Side-chain swaps in a minibinder against a Puppervirus magnesium transporter

The starting design is a 72-residue minibinder that lays two helices against a magnesium transporter from Puppervirus, or possibly one domain of it. All structures and binding changes described here are computed by a model, not measured.

Target sequence: MATRKQARDIQPGDLVVFSSFGRRSVARIETARLVSIARRTLDYTATYLGDQRTRTGSIAEYLWLNVVEPISNTEALAKLAGAEGHVEFYRHDDRIYA

Starting design: SNIIKKILRKILKILLKILQFLNDEIAERAEEEEEEEDEEEKEEIEEIIDYLQEYLEATNKMYDIVEKMLNA

Co-folded model of the target and the binder:
């Protein structure tokens, strides 16, 4: 159900879930650039929804990332009711993302 | 010196090979995670990917540093 993109396909404006050892954060991609064909690495800047801070980083070009969008409470309930496995919801500033 | 620059260029080639290996390994592990049905195994694979990504970020930073030294 969640949209997935490889890092190489990430575009500015995408809301991406970054994960590090069980910690998950939602960030809006501000810039994204494939460093070079040979390095196979995406350099990005992203603004994290949790603290509104913009950070830079790099990520493997083939890594699969979850891309989310804001959803209504009704849509969230429908997804939860229909889900058999994992359904991950992210909440920031009274909005729900999935 | 020319000797130092030759060494730096060799280091860049090694770092590039490491980046390519890490990228390939991450892609393979991500595919294994998708196919795995056991949640405990999926978590173990995710942890491996997180370590590989940490190594990739560090290797990229080293590459940038060495490249700057070479072009200074």
């Amino acid at each position: 159900m969640a949209t997935r993109k490889q890092a190489r396909d990430i575009q500015p404006g995408d809301l991406v879930v970054f994960s590090s050892f069980g910690r998950r954060s939602v960030a809006r991609i501000e810039t994204a650039r494939l460093v070079s064909i040979a390095r196979r690495t995406l350099d990005y800047t992203a603004t994290y929804l949790g603290d509104q801070r913009t950070r830079t980083g790099s990520i493997a070009e083939y890594l699969w990332l979850n891309v989310v969008e804001p959803i209504s409470n009704t849509e969230a309930l429908a997804k939860l009711a229909g889900a058999e496995g994992h359904v991950e919801f992210y909440r920031h500033d009274d909005r729900i993302y999935a | 010196s020319n000797i130092i620059k030759k060494i730096l260029r060799k280091i860049l080639k090694i770092l590039l090979k490491i980046l390519q290996f890490l990228n390939d390994e991450i892609a393979e592990r991500a595919e294994e995670e998708e196919e795995e049905e056991d949640e405990e195994e999926k978590e173990e694979i995710e942890e491996i990917i997180d370590y590989l990504q940490e190594y990739l970020e560090a290797t990229n930073k080293m590459y940038d540093i060495v490249e700057k030294m070479l072009n200074a």

Helix 1 runs past target residues Ala38 to Arg40, with binder Leu16 and Leu19 against Arg39 and binder Asp24 salt-bridged to Arg40. Helix 2 stretches from target Arg24 and Phe21, across the target strand Ser58 to Ala60, to the same Arg39. Each round alters the working design, the best binder so far.

Round 1 makes two swaps in helix 2, Asp50Trp and Glu54Asp. Asp50 touches target Ser20 and Phe21 and hydrogen-bonds to the Phe21 backbone, while Glu54 leans on Phe21. The pair is predicted to bind far better and becomes the working design. Trp50 lies against target Phe18, Ser19, Leu63 and Leu65, Asp54 only grazes the surface, and binder Gln53 gains target Leu63. Covering that mostly nonpolar patch with an indole probably outweighs the loosened hold on Phe21, though the swaps are not tested separately.

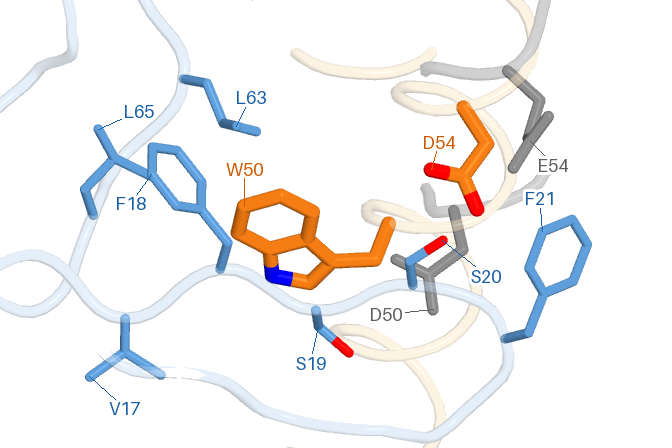
Asp50Trp and Glu54Asp near target Phe18, Phe21, Leu63 and Leu65, with old side chains gray, new ones orange and target residues blue. Dashes in these pictures mark polar contacts in a single prediction; the discussion ignores those that don't recur across predictions.

Round 2 tries Asn60Thr in helix 2, where the asparagine hydrogen-bonds to target Arg39 and Thr41 and touches Ser58. Predicted binding is worse, so Asn60 stays. Threonine still meets Arg39 and Ser58 but makes none of those bonds, presumably because its hydroxyl lacks the reach of the amide.

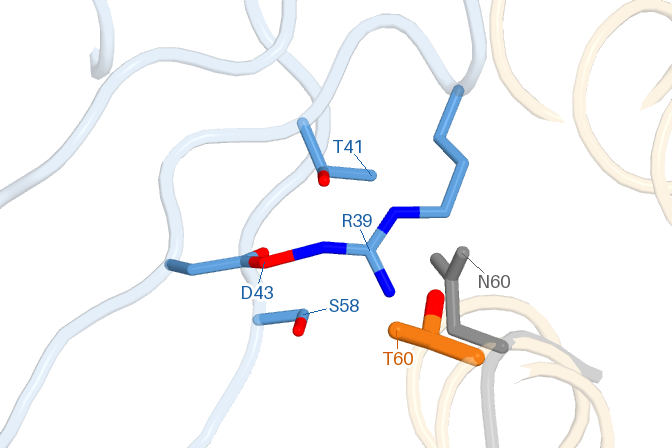
Asn60Thr beside target Arg39, Thr41, Asp43 and Ser58.

In round 3, Gln20Asn shortens a helix 1 residue that just brushes target Ala38 and Arg40. This variant is predicted to bind better and is carried forward. Asn20 hydrogen-bonds to Arg40, although binder Leu16 slips off Ala38. The shorter amide seems better placed, and has less flexibility to lose on binding.

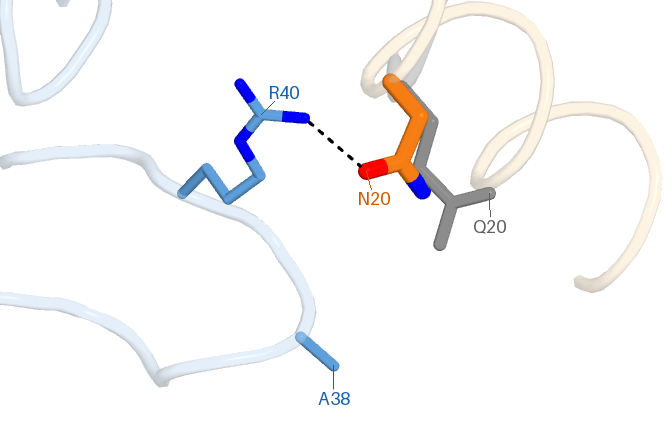
Gln20Asn with target Ala38 and Arg40.

Round 4 moves a turn along to Asn23Asp, replacing an amide that rests on target Arg40. It is predicted to bind far worse and is dropped. The model cannot place the binder reliably, so there are no new contacts to read. An acid beside an arginine looks attractive, but it may be costly to desolvate, or be repelled by neighboring binder Asp24.

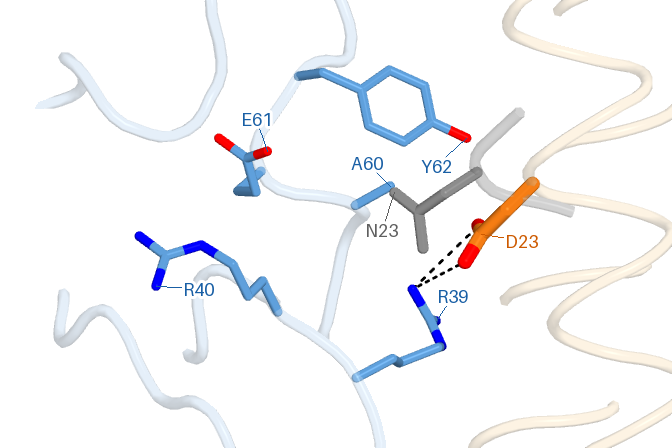
Asn23Asp near target Arg39, Arg40, Ala60 and Glu61.

Round 5 combines Asn23Asp with Glu39Phe in helix 2. The original residues touch target Arg40 and His86, respectively. Modelled binding is again far worse, with no dependable pose, and neither swap is kept. Asp23 does this on its own, so all we learn is that the phenylalanine does not rescue it.

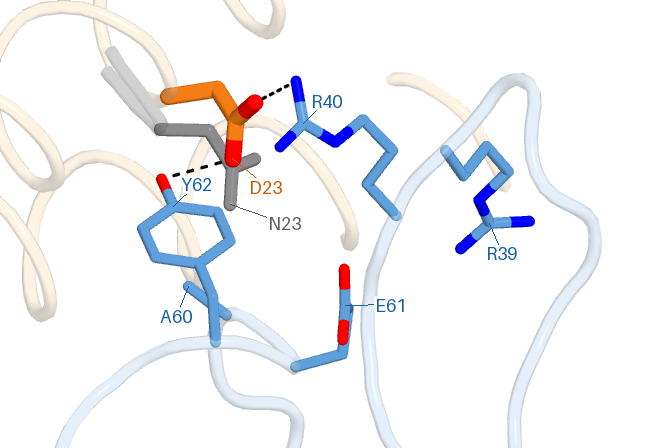
The Asn23Asp swap of this pair, with target Arg39, Arg40, Ala60 and Glu61.

Round 6 brings Leu56Ser to helix 2, where the leucine covers target Ile59 and Ala60. The model has it binding worse, and leucine remains. Serine finds no lasting partner, and binder Asn23 leaves target Arg40. Contacts gained elsewhere, including a hydrogen bond from binder Glu57 to the target Ser58 backbone, apparently cannot repay the lost hydrophobic burial.

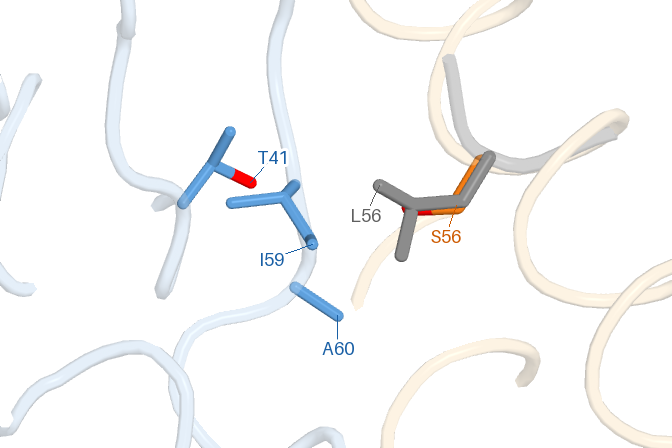
Leu56Ser opposite target Thr41, Ile59 and Ala60.

Round 7 is Gln53Asn. This helix 2 glutamine hydrogen-bonds to the backbone of target Ser58 and Ala60 and sits against Ile59 and Leu63. Predicted binding is better, and the swap joins the working design. Asparagine keeps all those contacts. Meanwhile binder Leu16 regains target Ala38, binder Ile26 meets target Leu63, and binder Asn23 bonds to the target Arg40 backbone, though binder Asn60 loses its bond to target Thr41. Holding the same strand with a shorter side chain may draw helix 1 closer.

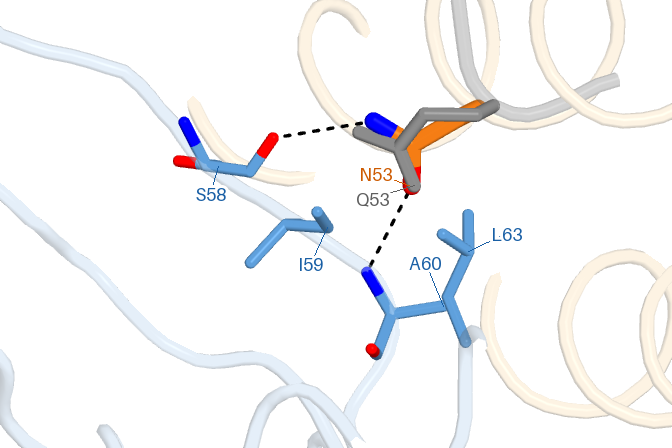
Gln53Asn alongside target Ser58, Ile59, Ala60 and Leu63.

Round 8 tests Glu67Asp near the end of helix 2, where the glutamate skims target Arg39. Computed binding is essentially unchanged, and Glu67 is retained. Aspartate makes no persistent contact, but there was little to lose and the charge is preserved.

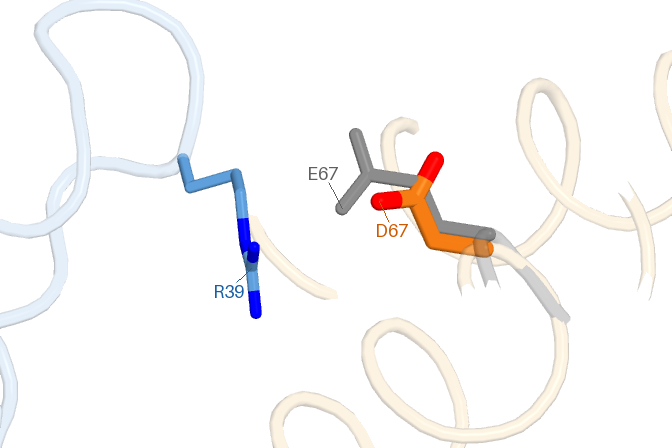
Glu67Asp and target Arg39.

Round 9 pairs Asp24Glu with Ile26Tyr in helix 1. Asp24 forms its salt bridge with target Arg40, and Ile26 touches target Leu63. Together the swaps are predicted to bind far worse and are set aside. No convincing pose emerges. A longer acid could misalign the bridge, or the ring could crowd Leu63, but the blame cannot be divided.

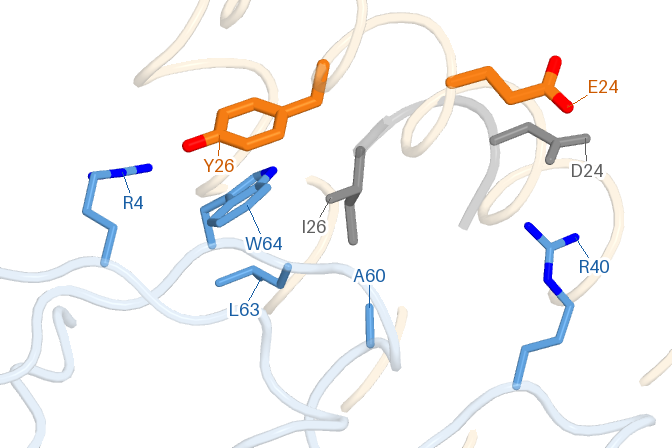
Asp24Glu and Ile26Tyr overlaid on the working design's pose, near target Arg40, Ala60, Leu63 and Trp64.

In round 10, Glu67Gln neutralizes the glutamate at the fringe of target Arg39. The prediction is far worse binding, so the swap is discarded. Gln67 has no stable contact, but neither did the tolerated aspartate, so contacts do not explain the drop. Longer-range attraction between a negative charge and Arg39 would fit both results.

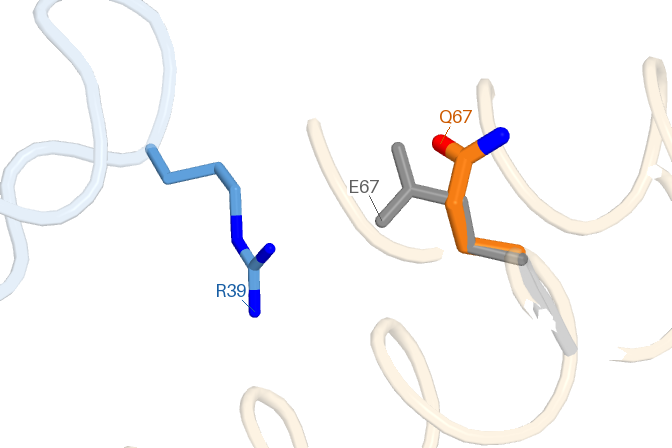
Glu67Gln and target Arg39.

Round 11 introduces Asn53Phe and Asn60Tyr. Asn53 bonds to the backbone of target Ser58 and Ala60, and Asn60 now bonds to target Arg39, Asp43 and Ser58. This design is expected to bind far worse, and both asparagines stay. Its placement on the target is uncertain. Bulky rings probably cannot reproduce the close amide hydrogen bonds, though either swap could be responsible.

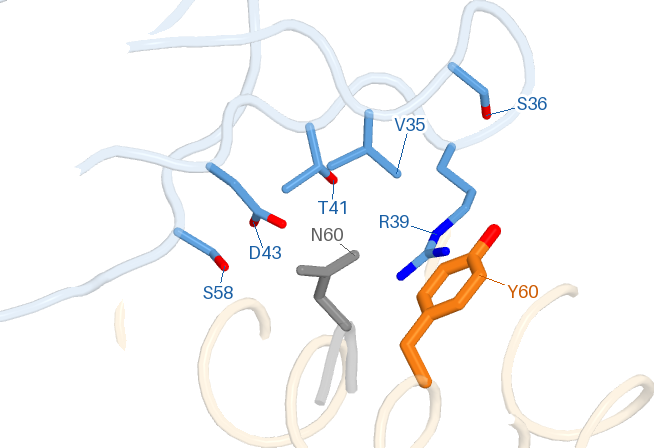
Asn60Tyr overlaid on the working design's pose, among target Arg39, Thr41, Asp43 and Ser58.

Round 12 makes the single swap Asp24Tyr, at the salt bridge to target Arg40. Predicted binding is far worse, leaving Asp24 in place. The binder finds no reliable pose, which suggests that a large neutral ring cannot stand in for the charge pair.

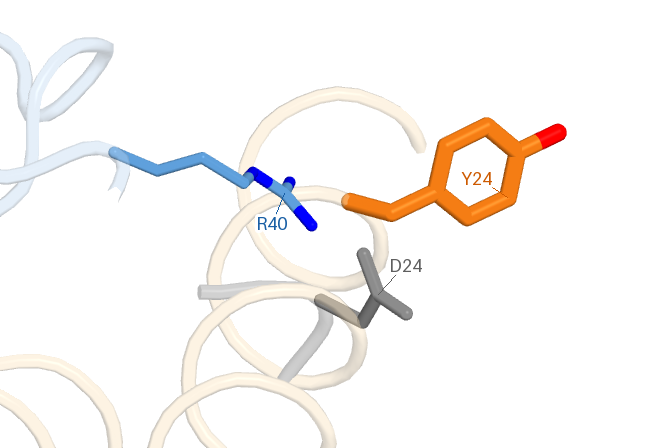
Asp24Tyr overlaid on the working design's pose, beside target Arg40.

Round 13 couples Glu33Gln, at a helix 1 position with no regular target partner, with Trp50Asp, whose indole spans target Phe18, Ser19, Ile59, Leu63 and Leu65. The model predicts far worse binding, and the pair is rejected. Gln33 remains unengaged, Asp50 manages only a hydrogen bond to Ser19, and binder Ile26 and Asn53 both lose target Leu63. Losing the indole is the likelier cause, in keeping with round 1, although it is again not isolated.

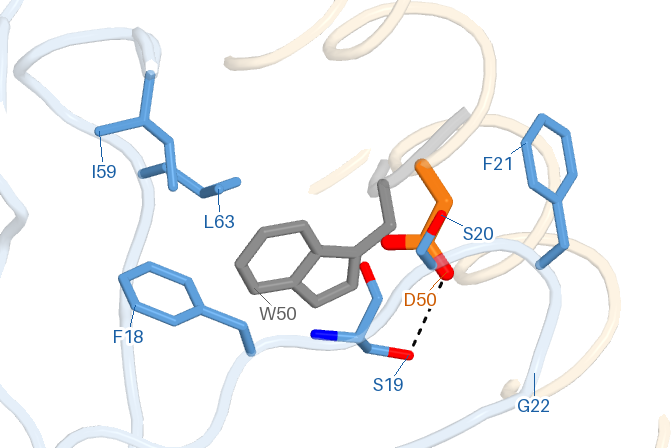
Trp50Asp among target Phe18, Ser19, Ile59 and Leu63.

Round 14 puts Glu43Tyr and Glu57Met into helix 2. Glu43 makes a salt bridge with target Arg24 while lying near the like-charged target Glu88, and Glu57 lies along target Gly57 and Ser58, bonding to the latter's backbone. The variant is predicted to bind far worse and goes no further. With no trustworthy pose, we can only suppose that lost polar interactions outweigh any relief of repulsion.

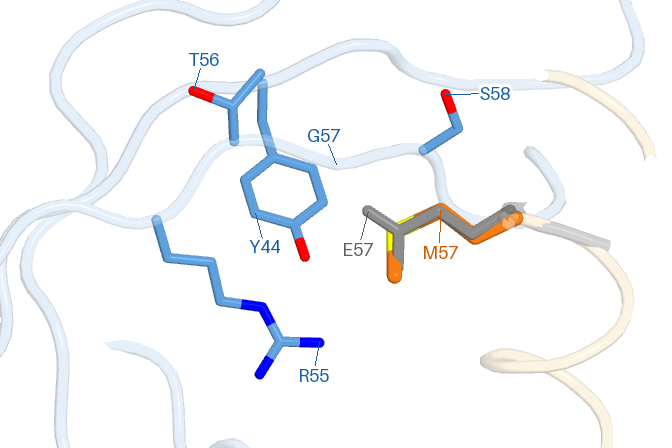
Glu57Met near target Thr56, Gly57 and Ser58.

Round 15 tries Glu39Asp, shortening the acid that touches target His86. It is predicted to bind about as well, and the working design keeps glutamate. Aspartate no longer holds on to His86, so that contact appears to contribute little.

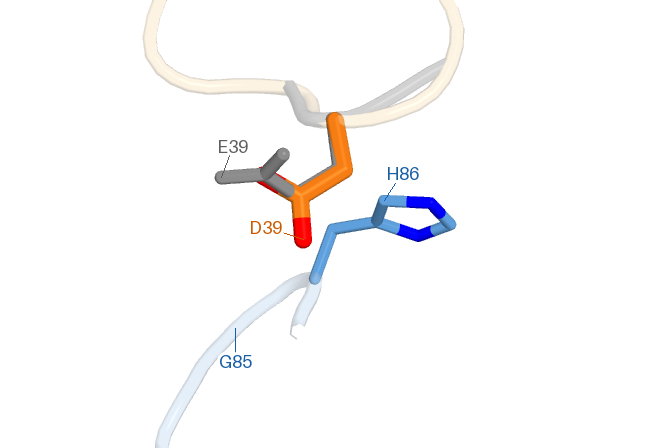
Glu39Asp by target Gly85 and His86.

Round 16 is Leu19Tyr, where helix 1 rests on target Arg39. Binding is computed to be far worse, and the leucine is kept. The complex has no well-defined arrangement, perhaps because a long, rigid ring does not fit the space beside the arginine.

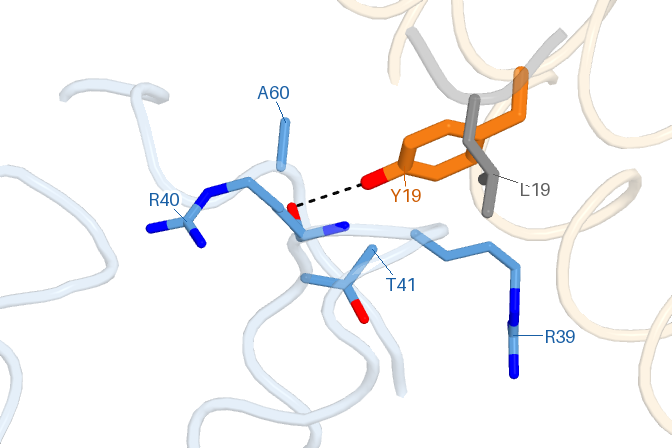
Leu19Tyr near target Arg39, Arg40, Thr41 and Ala60.

The best design overall is the one from round 7, carrying Gln20Asn, Asp50Trp, Gln53Asn and Glu54Asp. It is predicted to bind far better than the start, with a confidently modelled interface.

Final design: SNIIKKILRKILKILLKILNFLNDEIAERAEEEEEEEDEEEKEEIEEIIWYLNDYLEATNKMYDIVEKMLNA

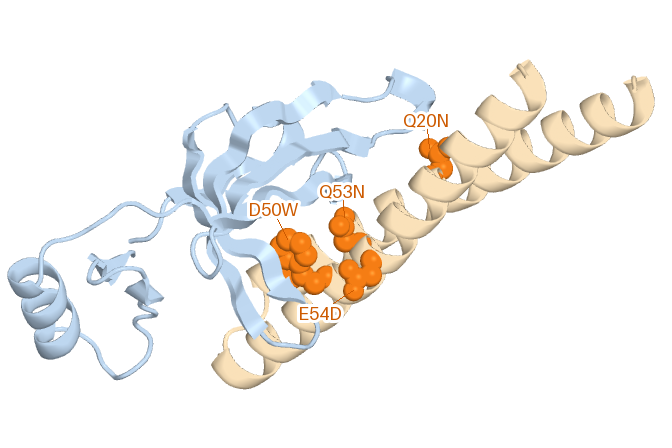
The whole final complex, with the target pale blue, the binder pale orange and side chains that differ from the start as orange spheres.

For this target, the predictions favor hydrophobic cover next to short polar side chains. That means tryptophan at binder position 50 over target Phe18, Leu63 and Leu65, and leucine at 56 over target Ile59 and Ala60. Asparagine suits binder position 53, bonding to the target's strand backbone, and position 60, among target Arg39, Asp43 and Ser58. Around target Arg40 the favored binder residues are Asn20, a neutral Asn23 and an acidic Asp24. Around target Arg39 they are Leu19 and an acid at 67, alongside the untested Leu16, Tyr63 and Asp64.

The predictions argue against aspartate at binder position 23, serine at 56, threonine at 60, glutamine at 67 and tyrosine at 19 or 24. Aromatic rings at binder positions 26, 43, 53 and 60 also look unpromising, though each was tried only with another swap.